Engineer: The target is a UspA domain-containing protein from Halobacteria: MIVAAVGESDRSEQVVAEADALADAFDEETHVVHVLSPMEARKIEQNATESSTMELDDDPDDGEGAAQKIAAAATVGSGATPVGLVGKASERIIAYADEHDARYVVVGKRKRSPTGKAVFGSVTQSVLLNADQPVLSVM

The starting binder is an antibody Fv, numbered sequentially along each chain: VH: QVQLVQSGAEVKKPGASVKVSCKAFGYTSTNDAMHWVRQAPGQGLEWVGWILIKSGYTRYAQKFQGRVTMTRDTSISTAYMELSRLRSDDTAVYYCARSNDRSEDTLYSWGQGTMVTVSS VL: DIQMTQSPSSVSASVGDRVTIACQASQYIRSLLNWYQQRPGKAPQLLIYKASNLQSGVPSRFSGSGSGTDFTLTINSLQPEDFATYYCQQYKHQPLTFGGGTKLEIK

The predicted pose of the binder on its target:
């Protein structure tokens, strides 16, 4: 299978599209993974408790549910499997790819510096350095 | 590995609503999805939609958009499908079926079905 | 939506026969195709996943093959319990879509 590691950015469509192209080429499947940090997960859980709407049981009660919603939103128009995780993004992405015997990990665009040079984000850089699978960085 | 038990048969009049329940027994994962599939008498299988159990995220087939609502209660491991403004051509057996991140959209476990009859 | 066309719609066969059922997708679906068996009055049951993989507990007389748009379910040496309706299903895109079914009847 192919792991597409997506963030909350509008660039997620491009990551999923490249992962689907690899899946087409290798007759594989695409899993779209989003990881929330423990701090982000706590913030979501705290906001849900404080704003207690009481009328909605469909909202996520924890960070994994919120992460899954973000991943699912990136799968619109694709049959890719959405996956939500909580933890250190690079570690969770690599662990998920290993557990599912991923052929490739596809990661998002590099950040641009004020000088216009492309710069790897910390998650992308860590995945490139530490994943055992081939990693495709989408620019 | 997971067993799915659905609520009993229902008879409804046109214009009414029906809510079918599906309770899961056994091991589940955080990435499980519950699908709903219907089968009119003597006909094939038709996908109604899905709900992601952890998040509550839903997606419906266009044909049912605006008439179907899928929900779940994780505290009792139960998913629901509600179909409103019932018509005679909604008469079918309604199945719940399970998938997860290892099976993707392969429906590896099915409930026994719930017959919904819509008649005047 | 991806249309799934099954053929034949029905087939009569005897115990011990070999039967082949075809399924064609309206567009490329990789190998993302499942086969289900439905006995009369029962829910469907998963038979084969990802075109060619037997589900646990399924007899080896069942096999699946194909990729892209053309898929085949083969049953070798039919047994009495194999007389049922068979459905293919794609999962490349949502909505998930099923073939029209193939009813396998005893001759």
């Amino acid at each position: 299978m192919i792991v597409a590691a997506v963030g909350e950015s509008d660039r997620s469509e491009q990551v999923v599209a490249e992962a689907d192209a690899l899946a087409d080429a290798f007759d594989e499947e695409t899993h779209v993974v989003h990881v929330l940090s423990p701090m982000e997960a706590r913030k979501i859980e705290q906001n849900a408790t404080e704003s207690s709407t009481m009328e909605l049981d469909d909202d996520p009660d924890d960070g994994e549910g919120a992460a899954q919603k973000i991943a699912a939103a990136a799968t619109v128009g694709s049959g890719a499997t959405p996956v939500g995780l909580v933890g250190k993004a690079s570690e969770r992405i690599i662990a998920y790819a290993d557990e599912h015997d991923a052929r490739y990990v596809v990661v998002g665009k590099r950040k641009r510096s004020p000088t216009g040079k492309a710069v790897f984000g910390s998650v992308t850089q860590s995945v490139l350095l530490n994943a055992d699978q081939p990693v495709l960085s989408v620019m | 590995q997971v067993q799915l038990v659905q609520s009993g048969a229902e008879v409804k009049k046109p214009g009414a609503s029906v809510k079918v329940s599906c309770k899961a027994f056994g091991y589940t994962s955080t990435n499980d999805a519950m699908h709903w599939v219907r089968q009119a008498p003597g006909q094939g299988l038709e996908w109604v939609g899905w709900i992601l159990i952890k998040s509550g995220y839903t997606r419906y087939a266009q044909k049912f958009q605006g008439r179907v609502t899928m929900t779940r209660d994780t505290s009792i491991s139960t998913a629901y499908m509600e179909l409103s403004r019932l018509r005679s051509d909604d008469t079918a057996v309604y199945y719940c079926a399970r998938s997860n991140d290892r099976s993707e959209d392969t429906l590896y476990s099915w409930g026994q079905g719930t017959m919904v009859t819509v008649s005047s | 939506d991806i249309q799934m066309t099954q053929s034949p719609s029905s087939v009569s066969a005897s115990v011990g026969d070999r039967v082949t059922i075809a399924c064609q997708a309206s567009q490329y679906i990789r190998s993302l195709l499942n086969w289900y068996q439905q006995r009369p009055g029962k829910a469907p049951q998963l038979l084969i996943y990802k075109a060619s993989n037997l589900q646990s507990g399924v007899p080896s007389r069942f096999s699946g093959s194909g990729s892209g748009t053309d898929f085949t379910l083969t049953i070798n040496s039919l047994q009495p319990e194999d007389f049922a309706t068979y459905y293919c299903q794609q999962y490349k895109h949502q909505p998930l879509t099923f073939g029209g079914g193939t009813k396998l009847e005893i001759k």

Where does it sit?

Analyst: On an acidic surface. The light-chain loops meet target Asp20, Asp24, Asp27 and Glu29, while the second heavy-chain loop covers target Pro82 and the helix around Gln68. All structures and outcomes here are predictions, untested by experiment.

Engineer: Round one swaps heavy-chain asparagine 31 to serine and arginine 102 to tyrosine. Asn31 grazes the target near Pro82; Arg102 pairs with target Glu99 and rests against His100. Would I regret ordering this?

Analyst: Probably; predicted binding gets far worse. No reliable bound arrangement emerges, so the contacts cannot tell us which swap is responsible.

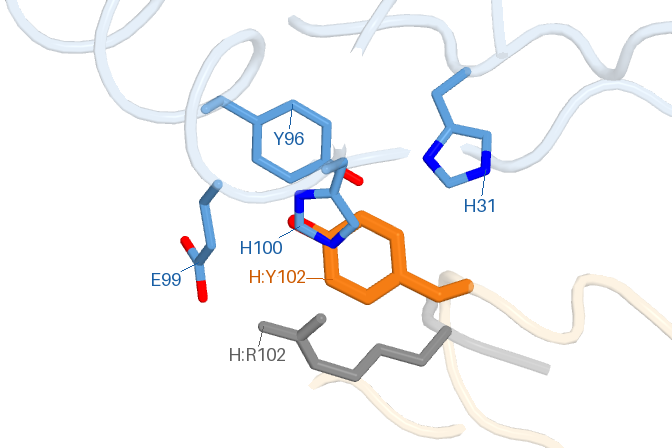
Heavy-chain arginine 102 (gray) to tyrosine (orange), overlaid on the earlier pose, with target His31, Glu99 and His100 in blue. Throughout, dashed lines are the polar contacts of just the one model drawn; some don't hold up in repeat predictions, and the text doesn't count them.

Engineer: Take heavy-chain lysine 54 to histidine and glycine 56 to alanine. Lys54 forms salt bridges with target Asp62 and Glu64; Gly56 skims Asp58. Does recognition improve?

Analyst: No; predicted recognition is about the same, so the start remains the running best. His54 hydrogen-bonds to target Asp62 and Ala56 meets Asp58, perhaps offsetting the lost bridges.

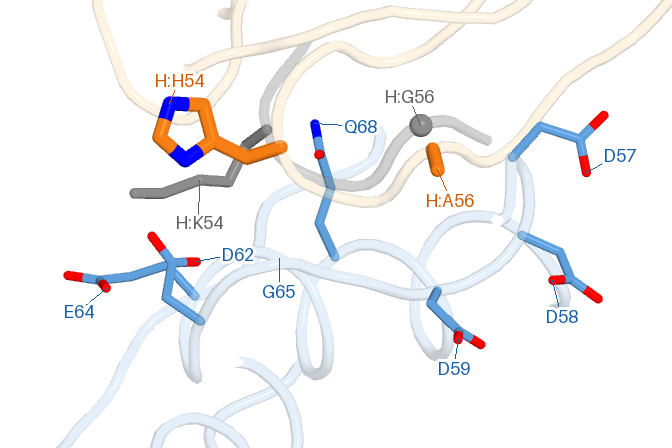
Heavy-chain lysine 54 to histidine and glycine 56 to alanine, near target Asp58, Asp62 and Glu64.

Engineer: How would heavy-chain serine 55 to aspartate, with light-chain histidine 93 to glycine, change engagement? Ser55 nestles against target Gly65 and Lys69 and hydrogen-bonds to Gln68; His93 brushes the target's Gly77–Gly79 loop.

Analyst: Predicted engagement weakens sharply, leaving no dependable pose. A carboxylate may fit poorly in serine's snug spot, or glycine may loosen the light-chain loop.

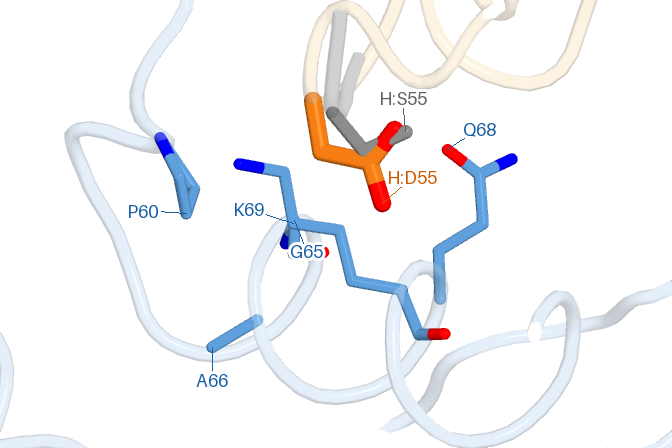
Heavy-chain serine 55 to aspartate, overlaid on the earlier pose, near target Gly65, Gln68 and Lys69.

Engineer: Next is heavy-chain glutamate 104 to tyrosine. Glu104 hydrogen-bonds to target His31 and lies against Glu29. Is this variant stronger than the running best?

Analyst: Yes, it is predicted to be stronger, and it carries forward. Tyr104 lies against target Thr81 and Pro82. The likely benefit is twofold: repulsion from Glu29 disappears, and an aromatic ring covers the proline's nonpolar surface.

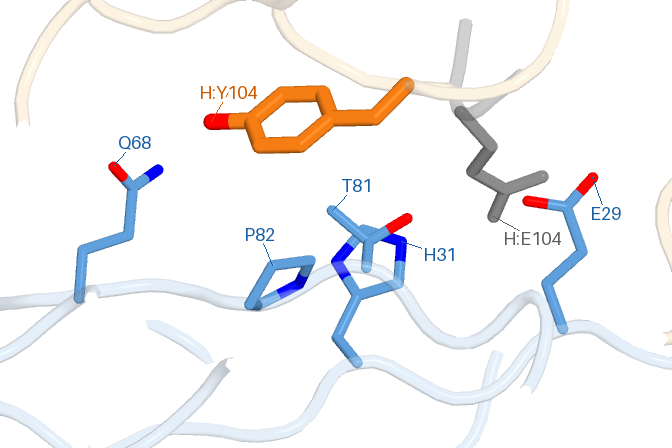
Heavy-chain glutamate 104 to tyrosine, with target Glu29, His31, Thr81 and Pro82.

Engineer: Round five combines heavy-chain arginine 102 to tyrosine with light-chain histidine 93 to aspartate. Arg102 now only grazes target Glu29, His31 and Thr81; His93 still skims the Gly77 loop. Does this cost any binding?

Analyst: No, it gains predicted binding, and both swaps stay. Tyr102 settles against target His31 and His100 while Asp93 hardly makes contact, suggesting, without proving, that the ring contributes more. The same tyrosine fares differently in round one, where it accompanies heavy-chain Ser31 and Glu104, so context seems to matter.

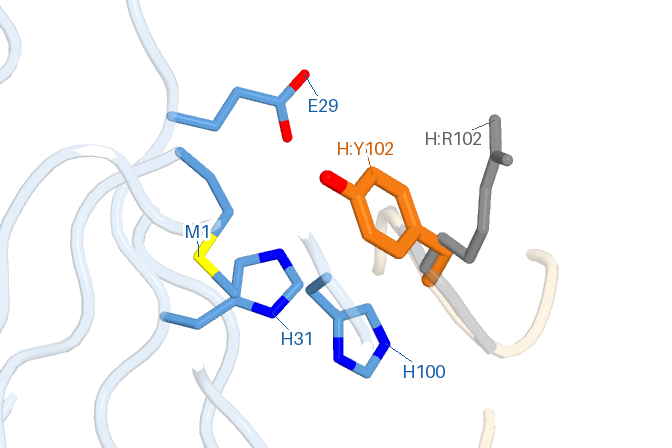
Heavy-chain arginine 102 to tyrosine, with target Met1, His31 and His100.

Engineer: Would I regret ordering light-chain arginine 30 to asparagine? Arg30 bridges to target Asp20 and Asp24 and hydrogen-bonds to Glu28's backbone.

Analyst: Probably; modelled binding gets worse. Asn30 reaches target Asp27 and the backbone of Asp24, but both salt bridges disappear. This acidic patch apparently prefers a long, positive side chain.

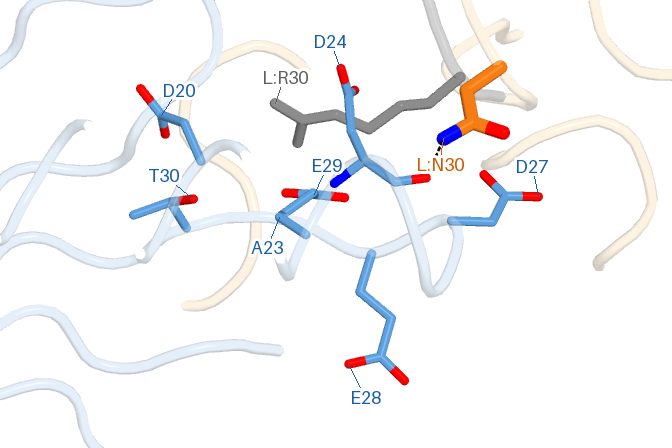
Light-chain arginine 30 to asparagine, with target Asp20, Asp24 and Asp27.

Engineer: Consider heavy-chain aspartate 101 to glutamate and light-chain glutamine 94 to glutamate. Asp101 has no lasting target contact; Gln94 shares a backbone hydrogen bond with target Gly77. Do they improve recognition?

Analyst: No, predicted recognition worsens. Glu94 keeps that bond, but the longer Glu101 approaches target Glu99. Repulsion there is plausible, though the added charge at 94 could also count.

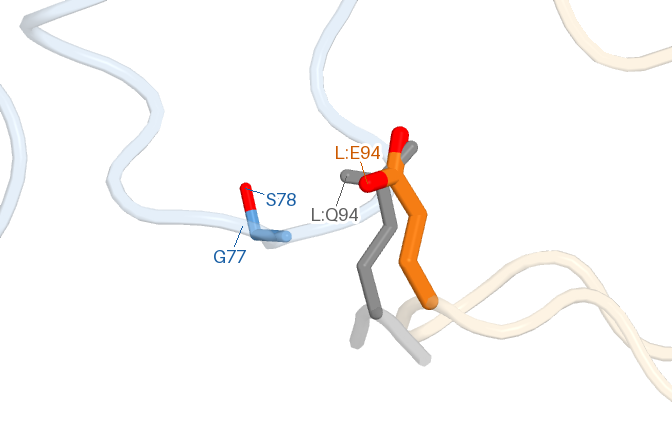
Light-chain glutamine 94 to glutamate, beside target Gly77 and Ser78.

Engineer: What happens to engagement with heavy-chain tyrosine 57 to arginine and light-chain tyrosine 28 to phenylalanine? Tyr57 covers target Ala72; Tyr28 touches target Asp24 and hydrogen-bonds to its backbone.

Analyst: It is expected to weaken greatly, and the binder's placement becomes uncertain. Phenylalanine lacks the hydrogen-bonding hydroxyl, and arginine would bring positive charge near target Lys69. Either might hurt.

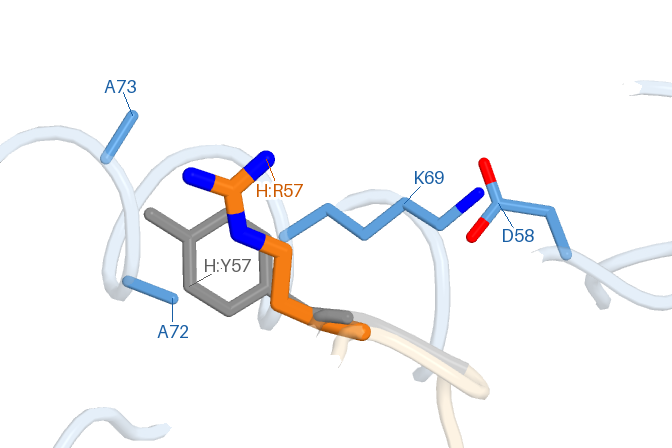
Heavy-chain tyrosine 57 to arginine, with target Lys69, Ala72 and Ala73.

Engineer: Round nine swaps heavy-chain aspartate 105 to asparagine and light-chain aspartate 93 to tyrosine. Both aspartates lightly brush the loop around target Gly79. Is this stronger than the running best?

Analyst: Yes, computed binding is stronger, and both carry forward. Asn105 hydrogen-bonds to target Gly79's backbone, while Tyr93 remains peripheral. An amide can donate a hydrogen bond where a carboxylate cannot, and shedding two negative charges probably suits this target. The swaps' shares cannot be separated.

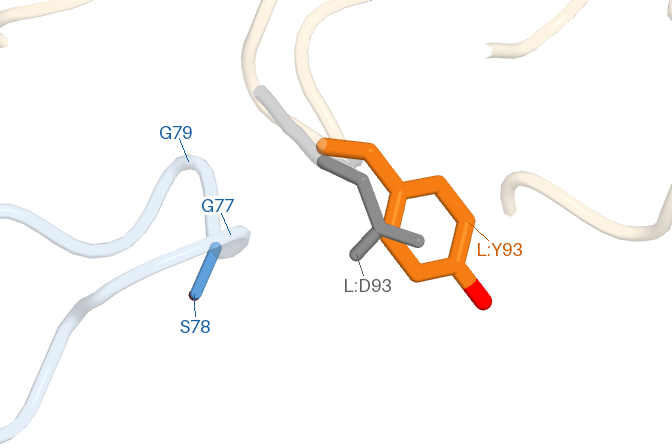
Light-chain aspartate 93 to tyrosine, beside target Gly77, Ser78 and Gly79.

Engineer: Do heavy-chain tryptophan 50 to methionine and leucine 52 to tyrosine cost us anything? Both old residues press against target Pro82, and Leu52 also meets Gln68.

Analyst: Yes, some predicted binding is lost. Tyr52 keeps leucine's partners, but Met50 makes no sustained contact. Losing the broad tryptophan ring may be the reason, although tyrosine's bulk could contribute.

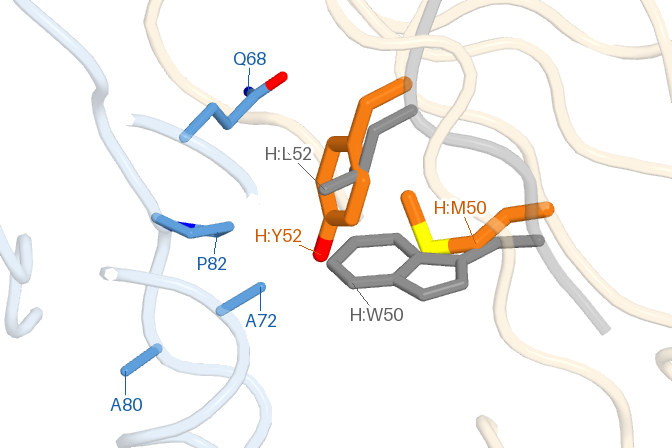
Heavy-chain tryptophan 50 to methionine and leucine 52 to tyrosine, around target Gln68 and Pro82.

Engineer: Now light-chain serine 31 to tyrosine and tyrosine 91 to leucine. Ser31 hydrogen-bonds to target Asp27, and Tyr91 to Glu29. Is that an order I'd regret?

Analyst: Probably; expected binding is much worse. Tyr31 touches target Asp27 without those bonds, and Leu91 leaves Glu29, merely grazing Gly79. Heavy-chain Trp50 and Leu52 also lose target Pro82. The two target carboxylates seem to need well-placed donors.

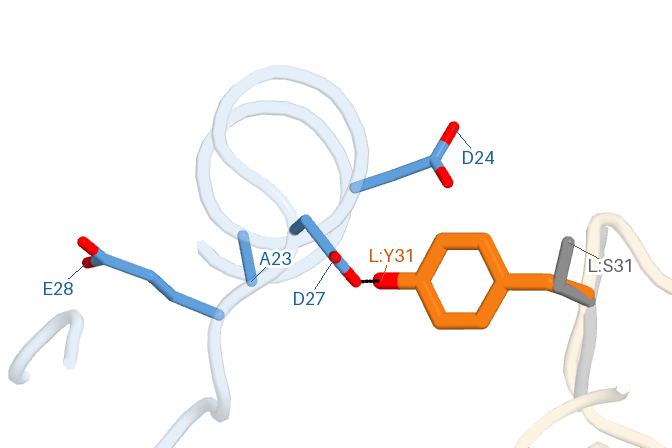
Light-chain serine 31 to tyrosine, with the earlier binder overlaid on the new pose, near target Asp24, Asp27 and Glu28.

Engineer: Does heavy-chain lysine 54 to aspartate, plus light-chain tyrosine 93 to leucine, improve recognition? Lys54 now bridges to target Glu64 and touches Gly65; Tyr93 skims the Gly77 loop.

Analyst: No, modelled recognition worsens. Leu93 stays peripheral, while Asp54 faces target Asp62 and Glu64. Since histidine is tolerated here in round two, repulsion is a likelier explanation than a strict need for lysine.

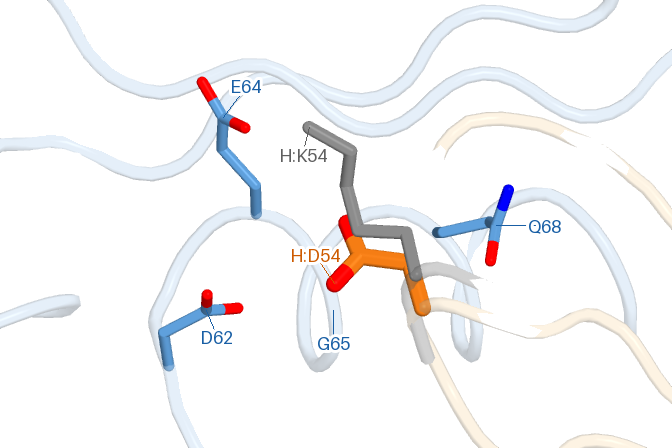
Heavy-chain lysine 54 to aspartate, with target Asp62, Glu64 and Gly65.

Engineer: How would heavy-chain leucine 52 to histidine alone change engagement? Leu52 sits against target Gln68 and Pro82.

Analyst: It greatly weakens predicted engagement. His52 gains a hydrogen bond to Gln68, but both it and heavy-chain Trp50 are out of contact with Pro82. A polar bond apparently cannot replace that nonpolar packing.

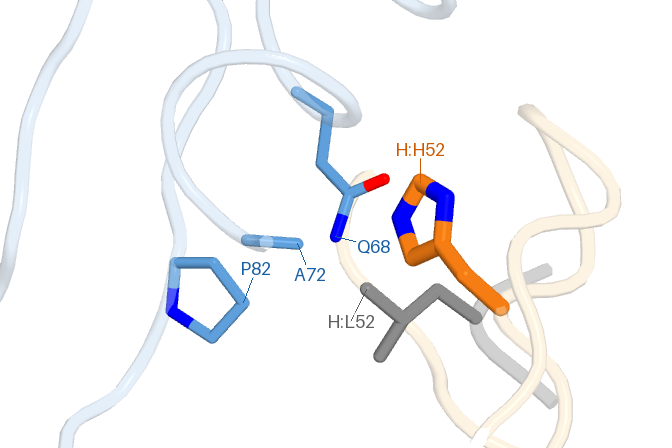
Heavy-chain leucine 52 to histidine, with target Gln68, Ala72 and Pro82.

Engineer: Take heavy-chain asparagine 105 to glutamine and light-chain lysine 92 to arginine. Both old residues hydrogen-bond to target Gly79's backbone, and Lys92 also pairs with Asp24. Is the variant stronger than the running best?

Analyst: No, it is predicted to be weaker. Arg92 preserves lysine's interactions, whereas Gln105 touches Gly79 without the hydrogen bond. Its extra methylene may misplace the amide.

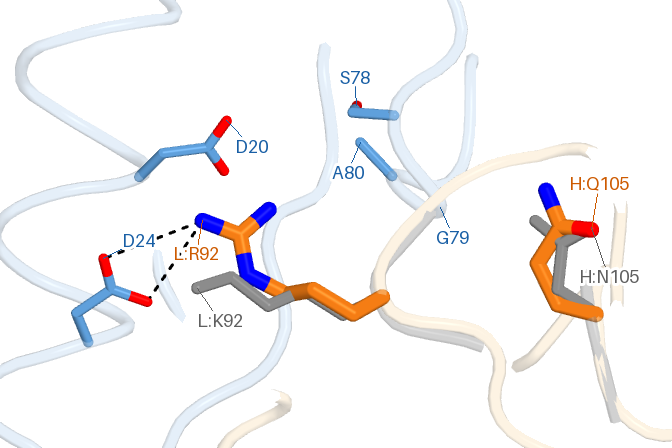
Light-chain lysine 92 to arginine and heavy-chain asparagine 105 to glutamine, with target Asp24 and Gly79.

Engineer: Is there a binding cost to heavy-chain tyrosine 104 to histidine and asparagine 105 to phenylalanine? Tyr104 covers target Thr81 and Pro82, its backbone bonding to Thr81; Asn105 bonds to Gly79.

Analyst: Yes, a large predicted loss. The new rings touch the same target residues, but both hydrogen bonds vanish, as do those from heavy-chain Arg59. Simply filling the space seems insufficient.

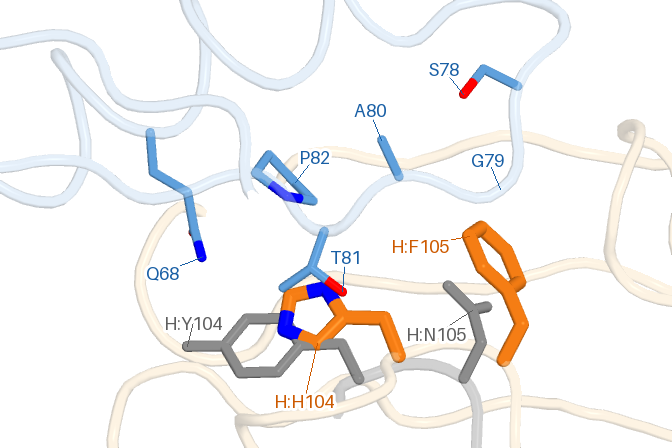
Heavy-chain tyrosine 104 to histidine and asparagine 105 to phenylalanine, with target Gly79, Thr81 and Pro82.

Engineer: Which design ranks highest overall?

Analyst: The round-nine variant, predicted to bind far better than the start. It carries heavy-chain Tyr102, Tyr104 and Asn105, with light-chain Tyr93: VH: QVQLVQSGAEVKKPGASVKVSCKAFGYTSTNDAMHWVRQAPGQGLEWVGWILIKSGYTRYAQKFQGRVTMTRDTSISTAYMELSRLRSDDTAVYYCARSNDYSYNTLYSWGQGTMVTVSS VL: DIQMTQSPSSVSASVGDRVTIACQASQYIRSLLNWYQQRPGKAPQLLIYKASNLQSGVPSRFSGSGSGTDFTLTINSLQPEDFATYYCQQYKYQPLTFGGGTKLEIK

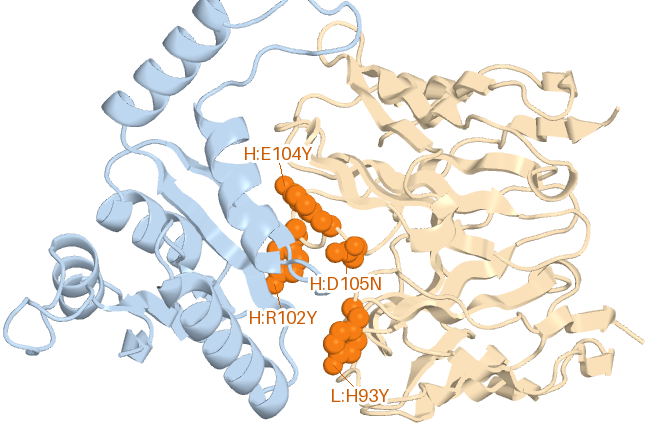
The whole final complex, with the target pale blue, the binder pale orange and side chains differing from the start as orange spheres.

Engineer: What does this target want from a binder?

Analyst: The predictions favor nonpolar or aromatic cover for target Pro82 from heavy-chain Trp50, Leu52 and Tyr104, and a long positive side chain at light-chain 30 facing target Asp20 and Asp24. Single swaps support positions 52, 104 and 30; the rest is inferred from pairs.

Those pairs favor heavy-chain Tyr102 against target His31 and His100, a short amide at heavy-chain 105 for Gly79, and small Ser55 with aromatic Tyr57 on the heavy-chain loop along the target helix. They also favor hydrogen-bond donors at light-chain 28, 31 and 91. Light-chain 93 stays at the margin.

Avoid acidic side chains facing target acids, as at heavy-chain 54 and 104, trading the Pro82 packing for a polar contact, and enlarging residues whose hydrogen bonds already fit.